Target, an ArsR family transcriptional regulator from Pseudomonadota: MARNAPQIVALLKALSHEGRLAILCHLAEAERSVTELERLLGLRQAAVSQQLARLRADGLVQARRDGKAIHYSLVEGPARRLIAELYRTCCAVT

Starting antibody Fv, heavy-chain and light-chain variable domains: VH: QVQLQESGPGLVKPSQTLSLTCTVSAYSISLGGNWNWIRQHPGKGLEWIGYIASEDSTRYNPSLKSRVTISRDTSKNQFSLKLSSVTAADTAVYYCARALLPDYFDSWGQGTTLTVSS VL: DIQMTQSPSSLSASVGDRVTITCRASQNIYDSLAWYQQKPGKVPKPLIYSADTLESGVPSRFSGSGSGTDFTLTISSLQPEDVATYFCHQQVNGPSTFGAGTKLELK

In silico complex, binder last:
Amino acid sequence: MARNAPQIVALLKALSHEGRLAILCHLAEAERSVTELERLLGLRQAAVSQQLARLRADGLVQARRDGKAIHYSLVEGPARRLIAELYRTCCAVT
Amino acid sequence: QVQLQESGPGLVKPSQTLSLTCTVSAYSISLGGNWNWIRQHPGKGLEWIGYIASEDSTRYNPSLKSRVTISRDTSKNQFSLKLSSVTAADTAVYYCARALLPDYFDSWGQGTTLTVSS
Amino acid sequence: DIQMTQSPSSLSASVGDRVTITCRASQNIYDSLAWYQQKPGKVPKPLIYSADTLESGVPSRFSGSGSGTDFTLTISSLQPEDVATYFCHQQVNGPSTFGAGTKLELK
Repeated sequence: MARNAPQIVALLKALSHEGRLAILCHLAEAERSVTELERLLGLRQAAVSQQLARLRADGLVQARRDGKAIHYSLVEGPARRLIAELYRTCCAVT
Repeated sequence: QVQLQESGPGLVKPSQTLSLTCTVSAYSISLGGNWNWIRQHPGKGLEWIGYIASEDSTRYNPSLKSRVTISRDTSKNQFSLKLSSVTAADTAVYYCARALLPDYFDSWGQGTTLTVSS
Repeated sequence: DIQMTQSPSSLSASVGDRVTITCRASQNIYDSLAWYQQKPGKVPKPLIYSADTLESGVPSRFSGSGSGTDFTLTISSLQPEDVATYFCHQQVNGPSTFGAGTKLELK
């Protein structure tokens, strides 16, 4: 458990913000661009980009360039598993 | 439990466009998850084709990207695959599948065989 | 693209035997590995996800282990109904990819 503590602590800090929680949940479903996240969250590009920068600095999300577009996804690891369970509970009803 | 069922033609001629539909029951495709197409070639393993998710976000296997379109109709609870310019190499069993957790496919359709033949 | 290498490609074993199938990823996939069972003429069925978590309804004789690049599926005591082809699968970065499969037969 100690080997995952920094990433888990970063996740818990990220989850203390409604916008970051929503971003993480949507990224658990699929890789997404900033434009898709704007539409999903109803937020302006600057606000989404600011939260993504924080999540990236915390090691929770990663960016991939596909031509002109930048796509975000969750960084693989223990935090991703927890986010996936949150997504299943909160966003994707079964 | 969620159920998926593929439908479409069993036979398609070379150069035509394959069109398959997956009908989903007991779970609304608008509630979440990503909705995948996977195929299994004779004598080969499984190949992921692509998925569609909320806001019609799509992702395709780079090897097929130029020929693939995946779409959905949430009012009918269906999602579809179009594969253009088919050849004999596209002969396979085609499956639709759901991934609620994107790292595995938790539910699969029964599969439908597509044969590409003159 | 991440390549998944399964071994052996086929094996035969007797009822009651311990069976081990391996899967190696060409890059670190952490614990993001799934195993599927495909019985002859049937669709693939999930067995294990996240390397070691059994899907609901899967008999406890199945287990998964490993992390990073090397993964193992084990059947502790082979039963006749376990005759199938087994596939490993990853979806980390890039396209989802599968191993080529391991065909398991009874002796």

The site had two main parts. The heavy-chain CDR-H2 loop lay against target residues E29 to R32 and the following helix, which carried E36, R39 and L40. The target's last helix, including R81, A84, Y87 and R88, faced CDR-H1, CDR-H3 and CDR-L1, while the light chain also covered E76 in the loop just before it. Residues are numbered sequentially along each chain, without an antibody numbering scheme. All structures and binding effects described here were computed, and none was measured.

## Variant 1: heavy-chain position 32

Mutating G to D at heavy-chain position 32, in CDR-H1, was disfavored by the calculation. The glycine had only grazed target E29 and Y87, and the aspartate variant could not be placed reliably on the target. A new negative charge near E29 may have been unwelcome, or the loop may have needed glycine's small size and flexibility.

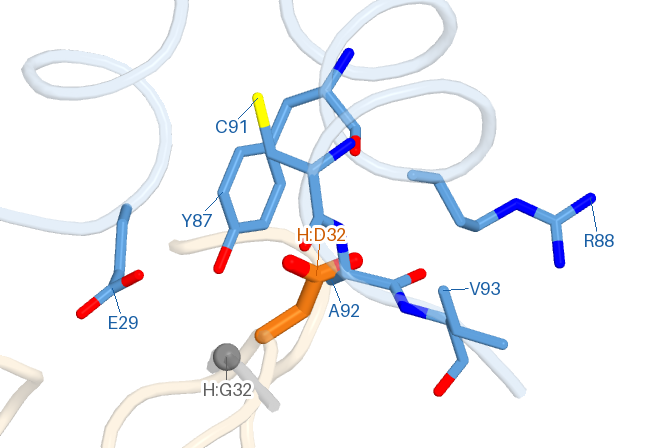
Heavy-chain G to D at position 32, overlaid on the earlier pose near target E29 and Y87, with the old side chain gray, the new one orange and target residues blue. Dashes in these pictures mark polar contacts in a single prediction; some don't hold up in repeat predictions, and the text doesn't count them.

## Variant 2: heavy-chain position 101

With L to F at heavy-chain position 101, in CDR-H3, the calculation showed no clear preference. Leucine had rested against target A84 and R88, and phenylalanine did the same, while heavy-chain D103 gained a salt bridge to target R80. The larger ring apparently fitted without offering an advantage. The starting design remained the current lead.

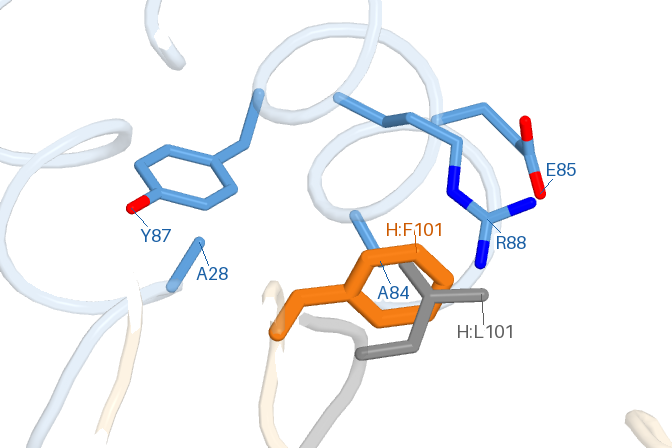
Heavy-chain L to F at position 101, with target A84, Y87 and R88.

## Variant 3: heavy-chain position 59

The calculation disfavored R to N at heavy-chain position 59, in CDR-H2. The arginine had lain against target E31 and formed a salt bridge with it, although it also sat near the like charge of target R64. No dependable pose emerged with asparagine. This short, neutral side chain could not supply the salt bridge, which probably mattered more than any relief from repulsion.

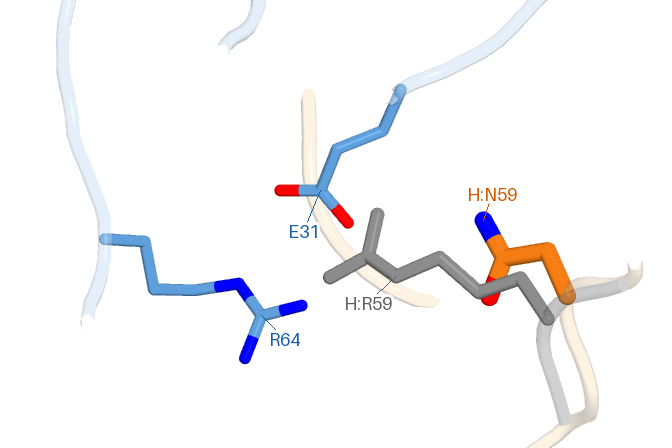
Heavy-chain R to N at position 59, with target E31 and R64.

## Variant 4: heavy-chain position 53

A to W at heavy-chain position 53, also in CDR-H2, was disfavored. Alanine's methyl group had sat against target E29, whereas the tryptophan variant's placement was uncertain. A likely reading is that the loop approached the target too closely here to accommodate an indole ring.

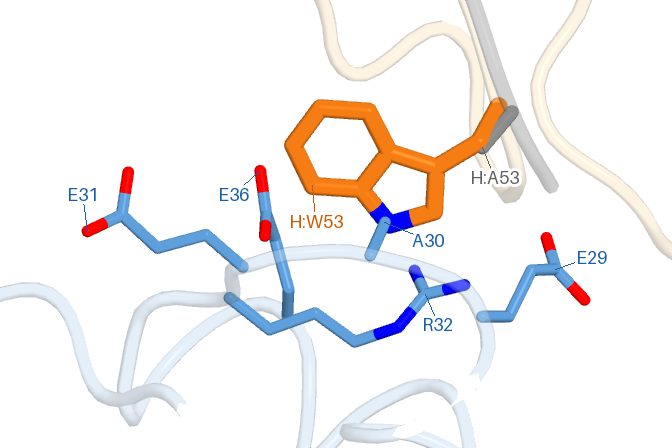
Heavy-chain A to W at position 53, overlaid on the earlier pose beside target E29 to R32 and E36.

## Variant 5: light-chain positions 91 and 95

Two CDR-L3 mutations, Q to H at light-chain position 91 and P to R at position 95, were together favored by the calculation. Residue 91 only brushed target R80 before and after, and residue 95 made no lasting target contact in either form.

The differences appeared in the heavy chain. Its L101 gained packing against target A28 and Y87, and its E55 against R39. Meanwhile, heavy-chain G33 and Y51 lost hydrogen bonds, and A53 lost its packing on target E29. These mixed changes did not explain the gain, and neither mutation could be credited alone. The pair was carried forward in the current lead.

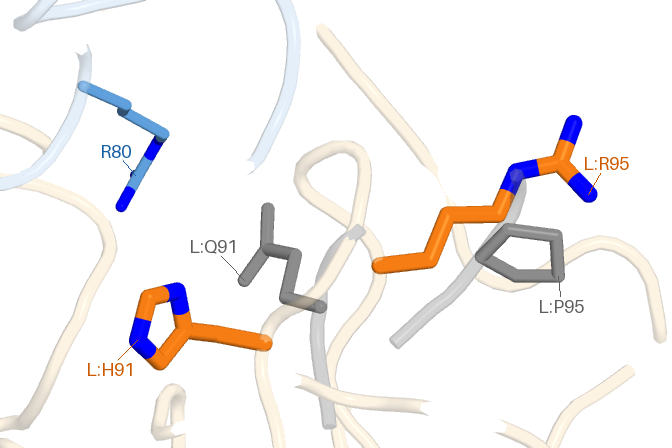
Light-chain Q to H at position 91 and P to R at position 95, with target R80.

## Variant 6: light-chain position 92

V to N at light-chain position 92, in CDR-L3, was strongly disfavored. Valine had packed against target E76, and with asparagine the complex had no trustworthy pose. Although E76 is charged, the methylene groups of a glutamate offer a nonpolar surface, which a compact hydrophobic side chain may have suited better than an amide.

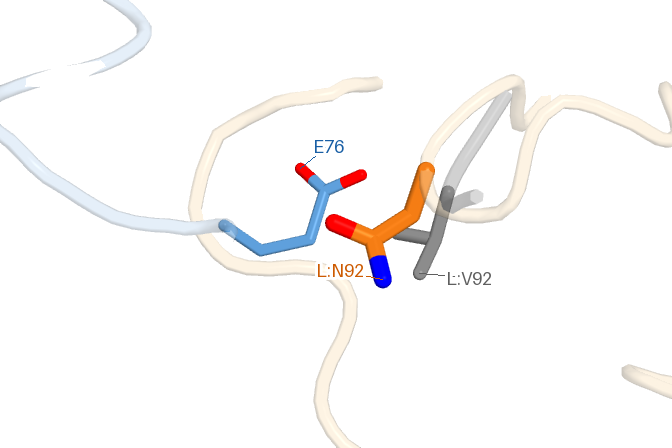
Light-chain V to N at position 92, overlaid on the earlier pose next to target E76.

## Variant 7: light-chain position 49

The calculation disfavored Y to L at light-chain framework position 49. Tyrosine had made glancing contact with target E85 and R88, while leucine kept no consistent contact. Elsewhere, heavy-chain S54 lost a hydrogen bond to target R32. Leucine plausibly lacked the reach and the polar tip to engage this charged stretch of helix.

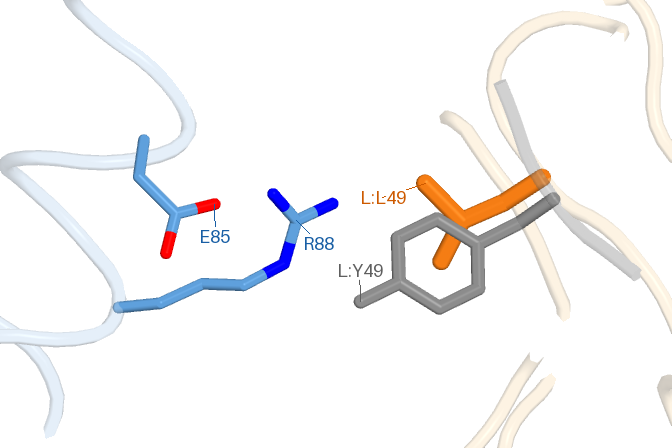
Light-chain Y to L at position 49, with target E85 and R88.

## Variant 8: light-chain position 94

G to H at light-chain position 94, in CDR-L3, was strongly favored by the calculation. Glycine had made no persistent contact, but histidine packed against target A30 and E31. Nearby, heavy-chain Y51 recovered its hydrogen bond to the backbone of E31, and heavy-chain R59 gained packing against target E31 and R64. Heavy-chain E55 gave up its salt bridge to target R39.

The imidazole ring seemed to fill unused space beside the target loop and to steady the neighboring contacts. This variant became the current lead.

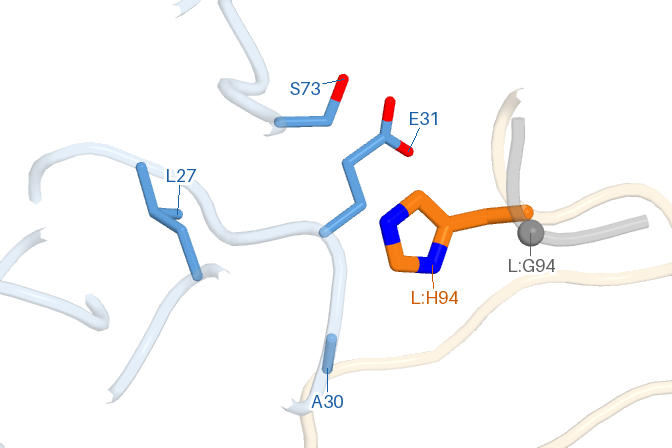
Light-chain G to H at position 94, with target L27, A30, E31 and S73.

## Variant 9: heavy-chain position 54

Changing S to Y at heavy-chain position 54, in CDR-H2, was strongly disfavored. Serine had hydrogen-bonded to target R32 through its backbone and side chain. Tyrosine instead packed on and hydrogen-bonded to target E29. Some new contacts formed, including a salt bridge from heavy-chain E55 to target R32. However, heavy-chain Y51 lost its hold on target A30 and E31, and heavy-chain G33 lost a backbone hydrogen bond to E29. The bulky ring probably displaced a closely fitted loop.

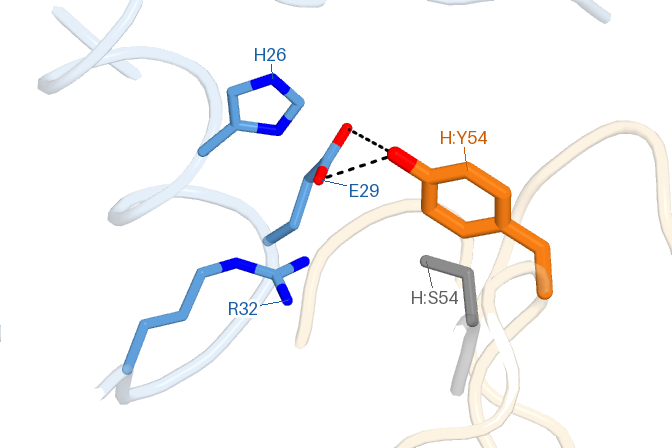
Heavy-chain S to Y at position 54, with the old binder overlaid on the new pose near target H26, E29 and R32.

## Variant 10: heavy-chain position 102

P to F at heavy-chain position 102, in CDR-H3, was disfavored by the calculation. Proline had packed against target E29, whereas phenylalanine lay on A84, E85 and R88. Heavy-chain A53 and S54 picked up contacts with E29, but heavy-chain D103 lost a salt bridge to target R88, and heavy-chain L31 and R59 lost packing. Proline restricts its backbone, so replacing it may have cost a useful loop shape.

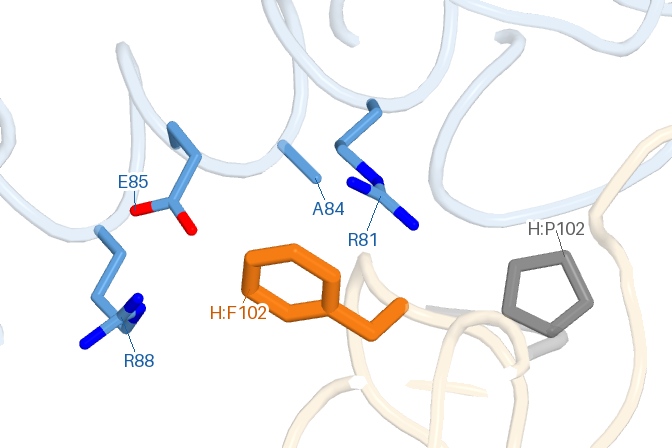
Heavy-chain P to F at position 102, with the old binder overlaid on the new pose near target A84, E85 and R88.

## Variant 11: heavy-chain position 57

The calculation strongly disfavored S to D at heavy-chain position 57, in CDR-H2. Serine had hydrogen-bonded to target R32 and E36. Aspartate formed a salt bridge with R32, and heavy-chain E55 regained its bridge to target R39, but the new carboxylate also pressed against E36. A hydroxyl can both donate and accept hydrogen bonds, which suits a place between opposite charges. Repulsion from E36 likely outweighed the added attractions.

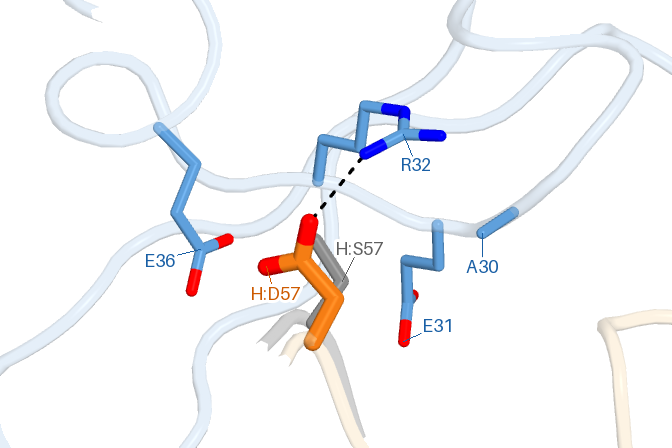
Heavy-chain S to D at position 57, with target R32 and E36.

## Variant 12: heavy-chain position 32 and light-chain position 92

G to L at heavy-chain position 32, combined with V to I at light-chain position 92, was strongly disfavored. Leucine reached target C91, where glycine had only skimmed E29, and isoleucine kept valine's packing on target E76. Heavy-chain L31 lost contact with target V93, and heavy-chain R59 lost its packing on R64. Together with variant 1, this hinted that position 32 tolerated side chains poorly, but the two mutations' effects could not be separated.

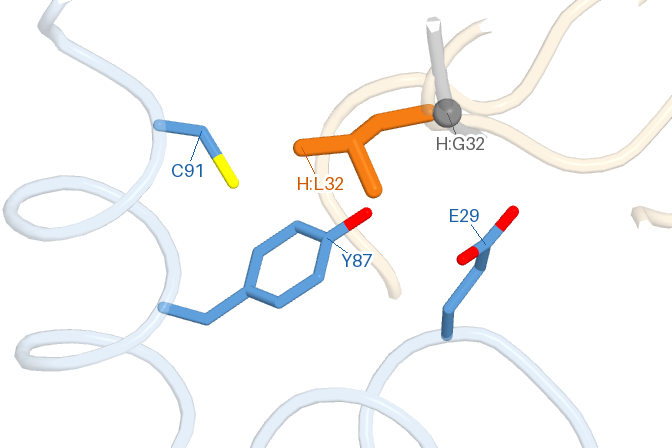
Heavy-chain G to L at position 32, with target E29, Y87 and C91.

## Variant 13: heavy-chain position 101

L to G at heavy-chain position 101 was favored by the calculation. Leucine had packed against target A28, A84, Y87 and R88, while glycine made only faint contact with A28, E29 and Y87. In CDR-H1, Y27 gained a hydrogen bond to the backbone of target A92, and L31 packed on target T94. Heavy-chain G33 switched its backbone hydrogen bond from target E29 to Y87, and heavy-chain E55 lost some packing.

Since phenylalanine had earlier performed like leucine, either large side chain may have acted as a spacer whose removal let the loops settle. The glycine was kept in the current lead.

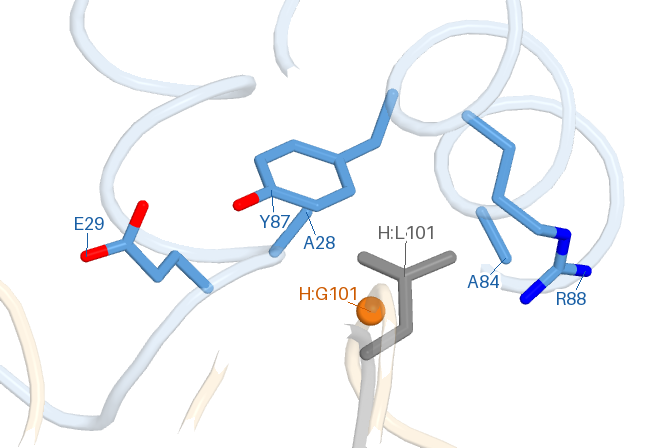
Heavy-chain L to G at position 101, with target A28, E29, A84, Y87 and R88.

## Variant 14: heavy-chain position 51 and light-chain position 92

The calculation disfavored Y to F at heavy-chain position 51 paired with V to L at light-chain position 92. Phenylalanine still rested on target A30 but had no hydroxyl to bond to the backbone of E31. Leucine, like valine, packed on target E76. Packing shifted elsewhere, and hydrogen bonds from heavy-chain S54 to target R32 and from the heavy-chain L100 backbone to target R88 disappeared. The missing hydroxyl was a plausible cause, though the leucine could also have contributed.

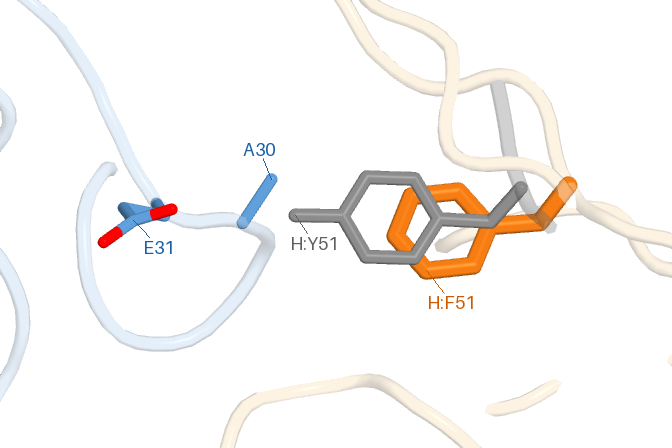
Heavy-chain Y to F at position 51, with target A30 and E31.

## Variant 15: heavy-chain position 54

S to G at heavy-chain position 54 was disfavored. In the current lead, serine bonded to target E29 and R32 through both backbone and side chain, and glycine preserved only the backbone bonds. The light chain gained contacts with target Q62 and E29, but its D31 came near the like charge of target E76. Taken with the tyrosine result, this suggested that the position needed a hydroxyl on a short side chain.

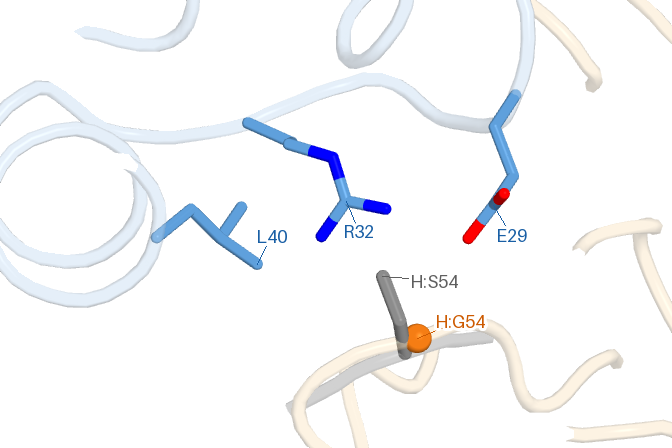
Heavy-chain S to G at position 54, with target E29, R32 and L40.

## Variant 16: light-chain position 49

Y to K at light-chain position 49 was neither favored nor disfavored by the calculation. Tyrosine by now hydrogen-bonded to target E85. Lysine formed a salt bridge there instead but sat close to target R88, so attraction and repulsion may have roughly canceled. Unlike leucine, both residues offered a long side chain with a polar tip. The current lead kept its tyrosine.

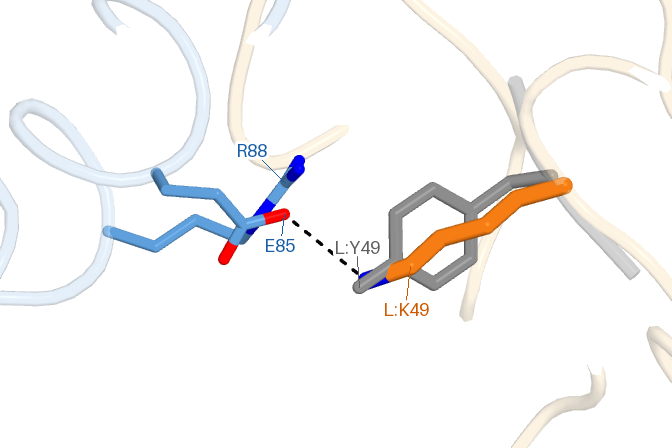
Light-chain Y to K at position 49, with target E85 and R88.

## The final design

The best design overall was variant 13: VH: QVQLQESGPGLVKPSQTLSLTCTVSAYSISLGGNWNWIRQHPGKGLEWIGYIASEDSTRYNPSLKSRVTISRDTSKNQFSLKLSSVTAADTAVYYCARALGPDYFDSWGQGTTLTVSS VL: DIQMTQSPSSLSASVGDRVTITCRASQNIYDSLAWYQQKPGKVPKPLIYSADTLESGVPSRFSGSGSGTDFTLTISSLQPEDVATYFCHQHVNHRSTFGAGTKLELK

It carried L to G at heavy-chain position 101, along with light-chain Q to H at position 91, G to H at position 94 and P to R at position 95. The calculation strongly favored it over the start and modelled its interface with confidence.

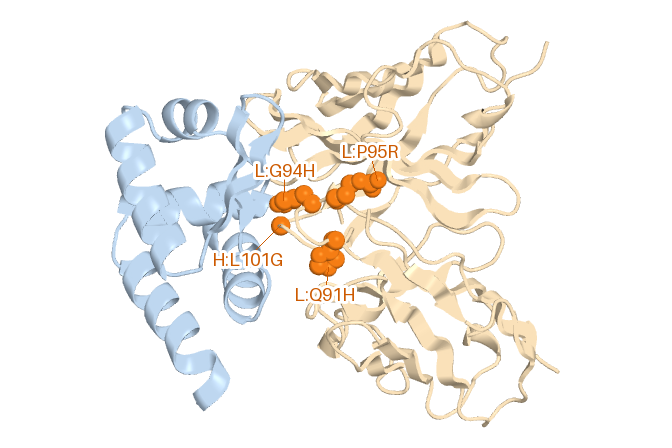
The whole final complex, with the target pale blue, the binder pale orange and the side chains that differ from the start as orange spheres.

## What this target wanted from a binder

Around target E29 to E36, the predictions favored a close, polar fit. That meant alanine at heavy-chain position 53, serines at 54 and 57, and arginine at 59 to pair with E31. Heavy-chain Y51 and light-chain H94 supplied rings against A30 and could also hydrogen-bond to the target backbone. Introducing that histidine gave the largest predicted gain from a single mutation.

Along the target's last helix, the predictions favored glycine at heavy-chain positions 32 and 101, proline at 102, and a long, polar-tipped residue at light-chain position 49. In the final model, heavy-chain D103 and light-chain D31 and D52 engaged the basic patch of R80, R81 and R88, though these acids were never varied. Against target E76, valine remained the preferred residue at light-chain position 92.

The predictions argued against large rings at heavy-chain positions 53, 54 and 102, a negative charge beside target E36, and removal of the hydroxyl at heavy-chain position 54. On this surface of alternating charges, they favored a new salt bridge at neither of the positions where it brought a like charge alongside.